# A minibinder against a Nudix hydrolase domain-containing protein

The starting design is a 64-residue minibinder that rests a loop and its third helix against its target, a Nudix hydrolase domain-containing protein.

Target sequence: MATPDFVLALRAKIGTDPLWLPGAIAVVCKDDLVLMVRRSDTGAWTPVTGIIDPGEQPAAAAVRETLEETGVVADPIRLASVDVSGEVVYPNGDRTRFVDLTFRLAWVSGEPYPADGENTEARWFPRDALPEMTAEMRTRVDAGLSDEVSARFKTSPPD

Starting binder: SKIEDAKELIEMYEKLGDKVKEPEAQAIFKRIFPNGNLTFFPGDAKLMLLILRHELKELEKEAQ

In silico complex, binder last:
């Protein structure tokens, strides 16, 4: 995911010190299909993810990131889960942890393609044949696919 | 055309912002997105403009 200017400005002041950032995760469904992207940096399959900008509503960030990364227009349906990621240590030493808000979204228009260089692929997968992903991310995807109305949350520390 | 519709709705949001009213905008919106729904519509002008500008770009590419 591209590093927003506000993050770069913070890094100029704090160096590599641990930083908390809000993240949005978009579980976009079209019938029995789920939108997945293949990250350019890791080659891993994930739902669309992105940093929530200052002042941006989390659901709006999910819509925006889906559009920017894949060209898909999608409607936010519900908050599916809230959790905290494990710490990410980037090659340059930057230490970041995310508060991740996962939304279920419904497809409105567009066919997915790698629209902004953050991903090498963007495509639909059957919900019963999702690509391999981390257990942490699979839990978020499962929350988005659930028919539960209430958002899931955790009280235990991340692994 | 959908291009003209997208331009018209963009102009409406540029002038009125979050004051765009559903009746005025809904017919245009449904012509652009005949099979879709956006539950935040017509509100959130910033997000609507982002979507409409993207859609206009895609429509113009297809027309060339």
């Amino acid at each position: 995911m591209a590093t927003p200017d506000f993050v770069l400005a913070l890094r100029a002041k704090i160096g590599t010190d641990p930083l908390w950032l809000p993240g949005a995760i978009a579980v976009v469904c079209k019938d029995d299909l789920v939108l997945m992207v293949r990250r350019s940096d890791t080659g891993a399959w994930t739902p669309v993810t992105g940093i929530i900008d200052p002042g941006e509503q989390p659901a709006a960030a999910a819509v925006r990131e889906t559009l920017e990364e894949t060209g898909v227009v999608a409607d936010p349906i519900r908050l599916a889960s809230v959790d905290v990621s494990g710490e990410v240590v980037y090659p340059n030493g930057d230490r970041t942890r995310f508060v991740d808000l996962t939304f279920r979204l419904a497809w409105v228009s567009g066919e997915p393609y790698p629209a902004d260089g953050e991903n090498t692929e963007a495509r639909w997968f059957p919900r019963d044949a999702l690509p391999e992903m981390t257990a942490e991310m699979r839990t978020r995807v499962d929350a988005g696919l659930s028919d539960e109305v209430s958002a899931r949350f955790k009280t235990s520390p991340p692994d | 055309s959908k291009i003209e519709d997208a331009k018209e709705l963009i102009e409406m949001y540029e002038k009125l912002g979050d004051k765009v009213k559903e009746p005025e905008a809904q017919a245009i919106f449904k012509r652009i997105f005949p099979n879709g729904n956006l539950t935040f519509f017509p509100g959130d002008a910033k997000l609507m403009l982002l979507i409409l500008r993207h859609e206009l770009k895609e429509l113009e590419k297809e027309a060339q």

The binder's loop lies along target strands, with F33 against S109, L38 and T39 against D75, and F40 against P76. T39 also hydrogen-bonds to D75. From binder helix 3, L47, L50 and H54 cover a target helix bearing A60, V63, R64 and L67, while I51 meets target V73 and E58 hydrogen-bonds to target Y113.

All structures and binding outcomes here are computed, and none comes from an assay. Each mutant makes swaps in the working design, the best binder so far, and is judged against it.

## The loop and helix 3

Is binding impaired by L38->E + L47->F? Loop residue L38 touches target D75, and L47 in helix 3 sits against target A60 and V63.

Prediction: Yes, severely, and the starting design stays. No reliable pose emerges. Glutamate may repel D75 and phenylalanine may crowd the target helix, but their effects cannot be separated.

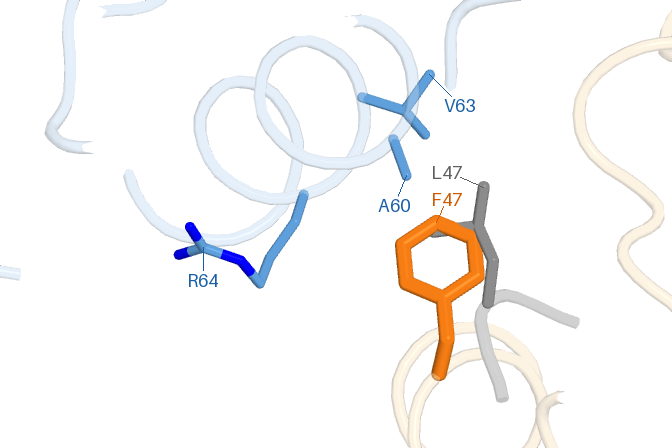
L47->F beside target A60, V63 and R64, with the old side chain gray, the new one orange and target residues blue. Here and below, any dashes link polar atoms that lie close in one sampled model; the text goes by what most predictions agree on, which may be fewer bonds.

Does L38->D + H54->E make the binder stick better? L38 leans on target D75, and H54 in helix 3 on target L67.

Prediction: No, modelled binding is far worse, and both swaps are dropped. The pose is again uncertain. Plausibly, an acid is unwelcome beside acidic D75, against nonpolar L67, or both.

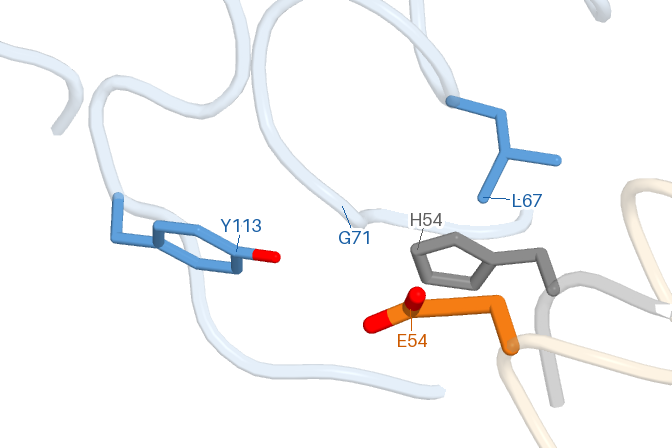
H54->E near target L67, G71 and Y113.

Is F40->Y positive, negative or null for affinity? In the loop, F40 lies against target P76.

Prediction: Positive, most likely, and this becomes the working design. Y40 keeps P76, reaches target V63 and hydrogen-bonds to the backbone of target A74, although binder L38 and T39 stop packing against D75. The added hydroxyl probably anchors the ring to the target strand.

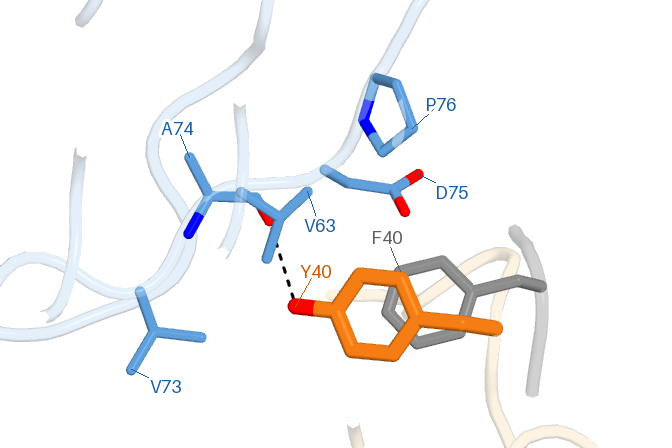
F40->Y among target V63, A74, D75 and P76.

How would L47->M change engagement with the target? L47 now nestles against A60, V63 and R64 of the target helix.

Prediction: It weakens computed engagement, so leucine stays. M47 retains A60 and V63 but loses R64, and binder I51 loses target L67. Branched leucine may fill this surface better than the thinner, more flexible methionine.

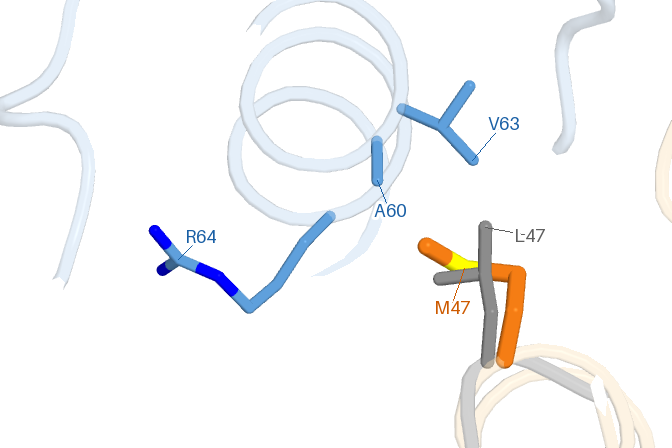
L47->M facing target A60, V63 and R64.

Does F33->W + L38->V help, hurt or make no difference? Both loop residues currently contact target V73 and V108.

Prediction: It hurts badly and is discarded. W33 keeps only V108, and V38 merely grazes target D75. Binder E55 gains contact with target V73 and a hydrogen bond to S109, while E58 loses its bond to target Y113. The loop's reduced nonpolar packing is a likely cost, though neither swap is tested alone.

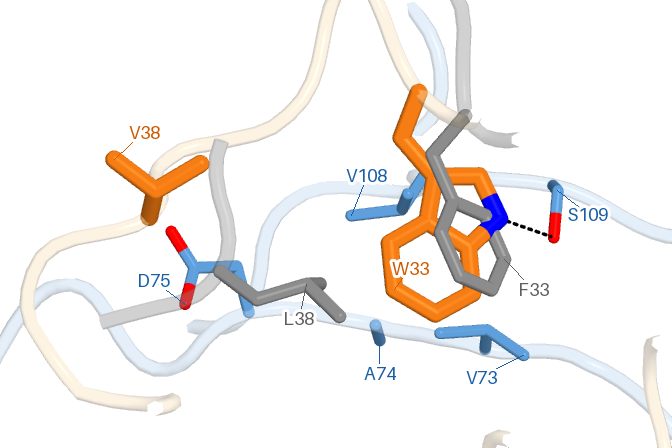
F33->W + L38->V near target V73, D75, V108 and S109.

Is binding impaired by L50->F? In helix 3, L50 rests on target R64 and L67.

Prediction: Yes, expected binding falls, and L50 remains. F50 keeps both partners and adds target E68. A rigid ring may fit this partly charged surface less comfortably, despite touching more of it.

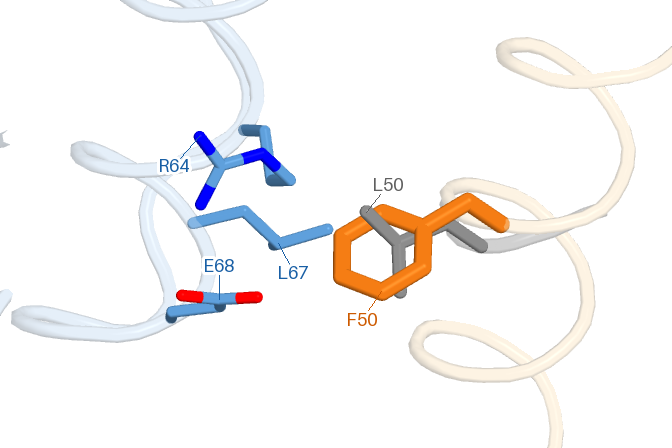
L50->F against target R64, L67 and E68.

## Around the target strand at D75

Does P23->A + F41->Y make the binder stick better? Neither P23 in helix 2 nor F41 in the loop holds a steady contact with the target.

Prediction: Yes, modelled binding improves, and both swaps are carried forward. Y41 settles against target V63, D75 and P76, hydrogen-bonding to D75 and the A74 backbone. The loop rearranges: Y40 now lies along target D75, P76 and I77, N35 meets target V108 as L38 leaves it, and the N37 backbone bonds to D75 in place of T39. A23 makes no lasting contact, so tyrosine is the likelier cause, although alanine could help by steadying its helix.

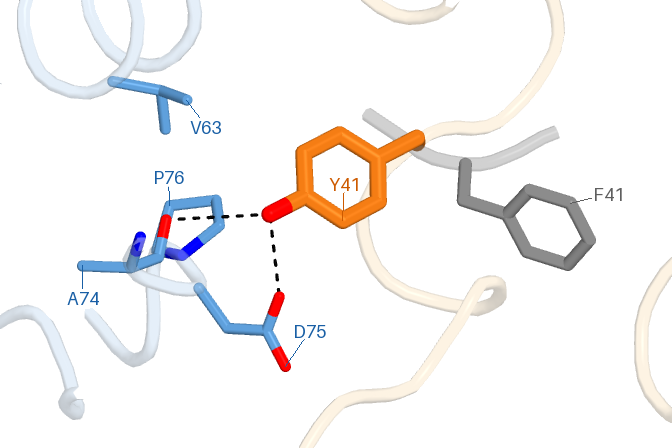
F41->Y by target V63, A74, D75 and P76, with the old binder laid onto the new pose.

Is N35->V + E55->S positive, negative or null for affinity? Loop residue N35 contacts target V108, while E55 in helix 3 just brushes target S109.

Prediction: Strongly negative, most likely, so neither is kept. Neither new residue holds onto the target. Binder F33 loses target V73, Y40 loses target D75, and hydrogen bonding to D75 reverts from N37 to T39. This suggests the loop's new arrangement is partly undone.

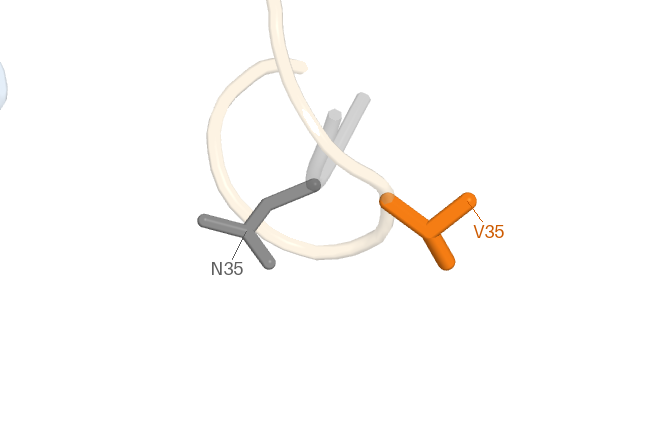
N35->V, with the old binder laid onto the new pose and no target residue near enough to draw.

How would Y40->L change engagement? Y40 spans D75, P76 and I77 on the target strand.

Prediction: It greatly weakens computed engagement, and tyrosine stays. L40 touches D75 and P76 but misses I77. Leucine lacks tyrosine's reach, ring and hydroxyl, any of which could matter.

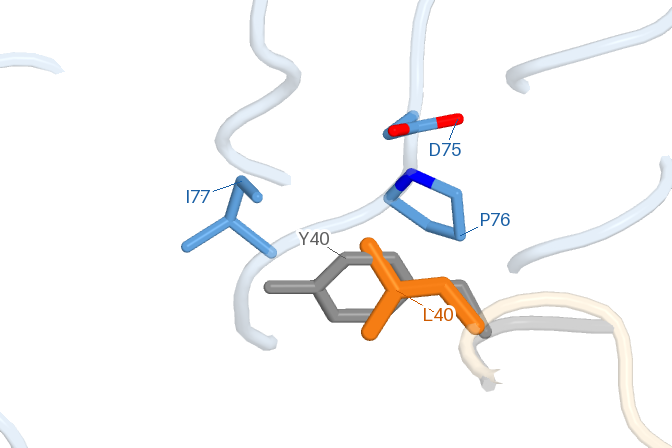
Y40->L beside target D75, P76 and I77.

Does Y40->F help, hurt or make no difference? This removes only the hydroxyl from the ring lying on target D75, P76 and I77.

Prediction: It hurts greatly and is set aside. F40 touches the same residues, so the contacts do not explain the loss. Taken with the leucine mutant, this points to a role for the hydroxyl, even though Y40 shows no steady hydrogen bond to the target in this arrangement.

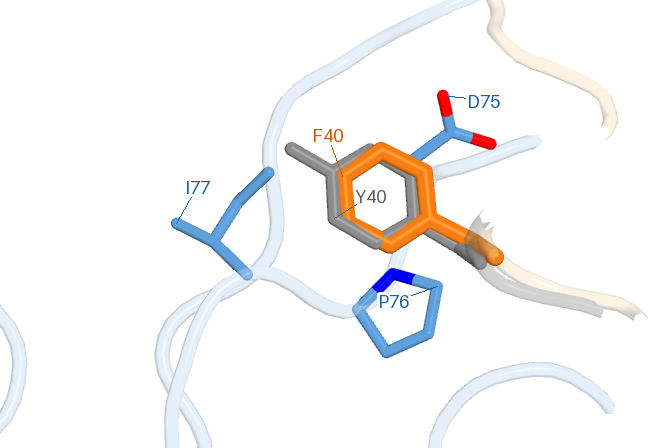
Y40->F beside target D75, P76 and I77.

Is binding impaired by N37->H? Loop residue N37 hydrogen-bonds through its backbone to target D75.

Prediction: Yes, expected binding drops sharply, and N37 stays. H37 preserves the backbone bond, but binder Y41 no longer packs against D75. Asparagine readily adopts tight turn geometries, so it may shape the loop in a way larger residues do not.

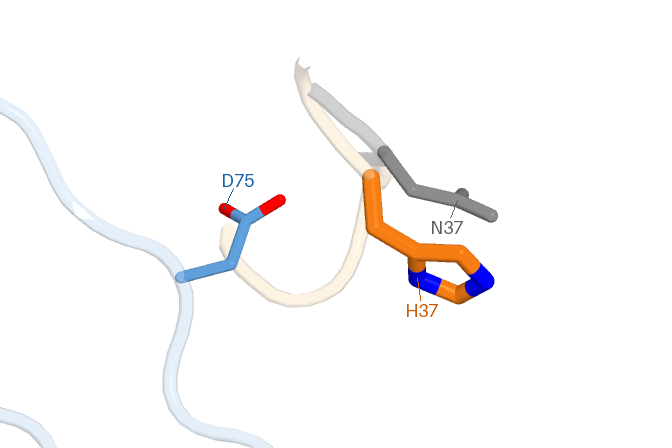
N37->H next to target D75.

## Along helix 3 and back to the loop

Does L50->Y + H54->Y make the binder stick better? On helix 3, L50 meets target R64 and L67, and H54 meets target L67 and G71.

Prediction: No, modelled binding is far worse, and the working design is unchanged. Both tyrosines keep the old contacts. Y50 adds packing and a hydrogen bond with target E68, and Y54 bonds to target Y113. Binder N35 gains a bond to the target V108 backbone, while F33 loses target S109. These gains leave the outcome unexplained, though a poor fit for rings at position 50 would agree with L50->F.

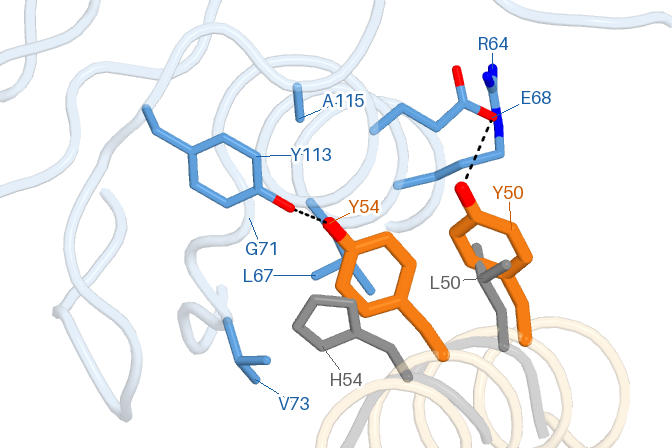
L50->Y + H54->Y along target R64, L67, E68, G71 and Y113.

Is N37->K + H54->F positive, negative or null for affinity? The N37 backbone bonds to target D75, and H54 sits on target L67 and G71.

Prediction: Most likely very negative, and the pair is dropped. Both replacements keep those contacts, but binder Y41 loses its bond to the target A74 backbone. As with histidine, a change at position 37 may unsettle Y41, although F54 could share the blame.

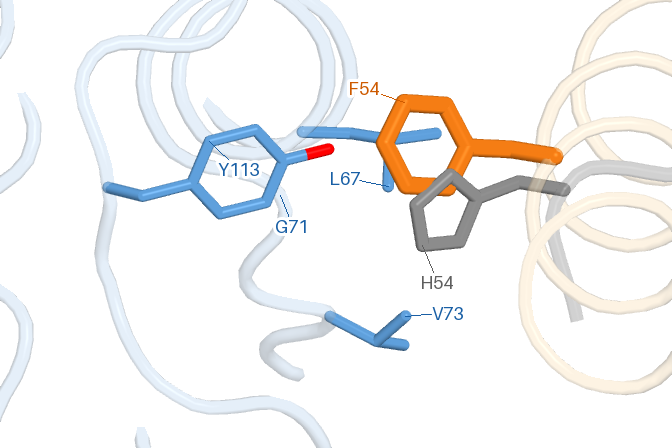
H54->F near target L67, G71, V73 and Y113.

How would N37->K + A63->K change engagement? N37 has its backbone bond to target D75, while binder A63, at the end of helix 3, has no regular partner on the target.

Prediction: It weakens computed engagement greatly, so neither swap survives. K37 keeps the backbone bond, K63 stays free of the target, and H54 gains a bond to the target G71 backbone. However, Y40 loses target I77, and Y41 loses target V63 and its A74 bond. Every replacement of N37 has coincided with disturbance at Y41, supporting a role in positioning it.

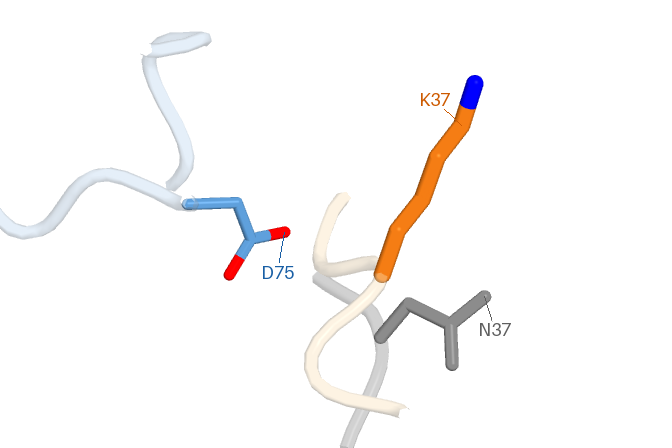
N37->K next to target D75.

## Across the loop

Does F33->L + Y40->M help, hurt or make no difference? F33 covers target V73, V108 and S109, and Y40 covers target D75, P76 and I77.

Prediction: It hurts severely, and both rings stay. L33 reaches only V108, M40 keeps the tyrosine's partners, and binder E55 gains a hydrogen bond to target S109. Reduced coverage at position 33 and the missing hydroxyl at 40 are both plausible costs.

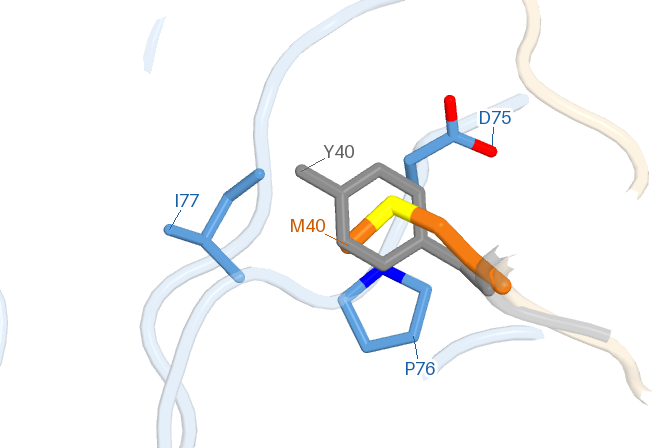
Y40->M along target D75, P76 and I77.

Is binding impaired by T39->S + D44->N? In the loop, T39 now has no persistent target contact, and D44 only skims target A60.

Prediction: Not at all; expected binding is enhanced, and both swaps join the working design. S39 remains uninvolved and N44 still skims A60, so the contacts offer no explanation. Serine might ease the loop's conformation, or removing a negative charge might suit an acidic target.

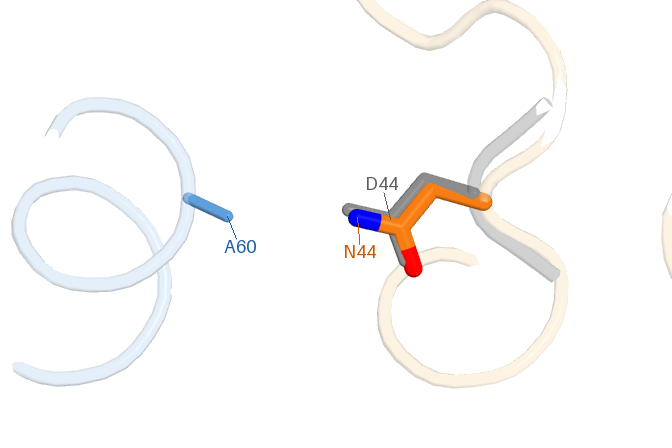
D44->N near target A60.

Does G36->E + E55->N make the binder stick better? Loop residue G36 lightly touches target D75 and V108, and E55 in helix 3 grazes target S109.

Prediction: No, modelled binding is much worse, and the mutant is discarded. There is no dependable pose to inspect. The loop may need glycine's backbone freedom, or glutamate may repel D75, and a contribution from N55 cannot be excluded.

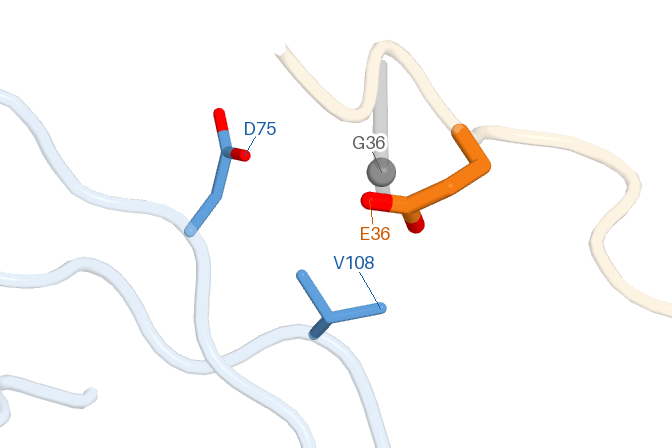
G36->E near target D75 and V108.

Is Y40->F + Y41->F positive, negative or null for affinity? Y40 lies on target D75, P76 and I77. Y41 contacts target V63, D75 and P76 and hydrogen-bonds to D75 and the A74 backbone.

Prediction: Negative, most likely, so both tyrosines stay. F41 disengages, and F40 shifts to V63 and P76. Binder L38 and S39 take up contact with D75, while N37 loses its bond there and N35 leaves target V108. The loop resembles its starting arrangement, suggesting that the Y41 hydroxyl holds the newer one in place.

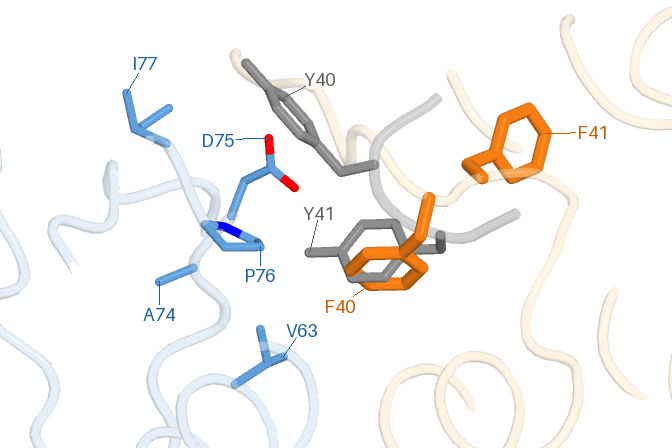
Y40->F + Y41->F among target V63, A74, D75, P76 and I77.

## The whole interface

The best design carries P23->A + T39->S + F40->Y + F41->Y + D44->N. It is predicted to bind far better than the start, with a confidently modelled interface.

Final binder: SKIEDAKELIEMYEKLGDKVKEAEAQAIFKRIFPNGNLSYYPGNAKLMLLILRHELKELEKEAQ

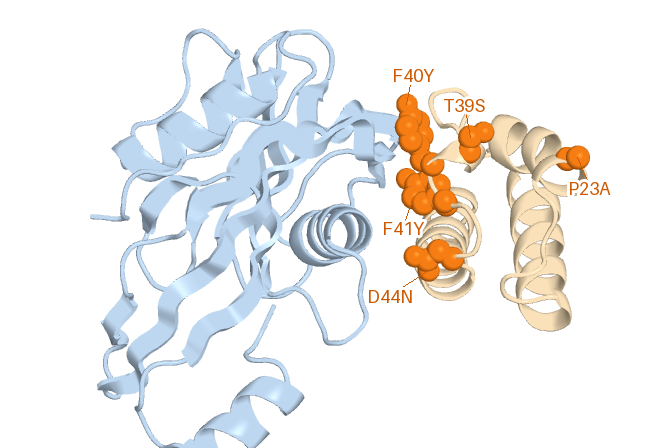
The final complex, with the target pale blue, the binder pale orange and side chains that differ from the start as orange spheres.

The predictions favor tyrosines at binder positions 40 and 41, whose rings cover the target strand around P76 while Y41 hydrogen-bonds to A74 and D75. They favor keeping asparagine at 37, probably for loop shape, and phenylalanine at 33 over target V73, V108 and S109. The case for binder F33, as for A23, N35, G36, L38, S39, N44 and H54, rests on paired swaps and is less certain.

On helix 3, the predictions favor leucines at 47 and 50 against the target helix, alongside the untested I51 on target V73 and H54 on target L67 and G71. They disfavor methionine at 47, rings at 50 and loss of the tyrosine hydroxyls and, more tentatively, bulkier rings at 33, 47 or 54 and new acidic side chains near target D75.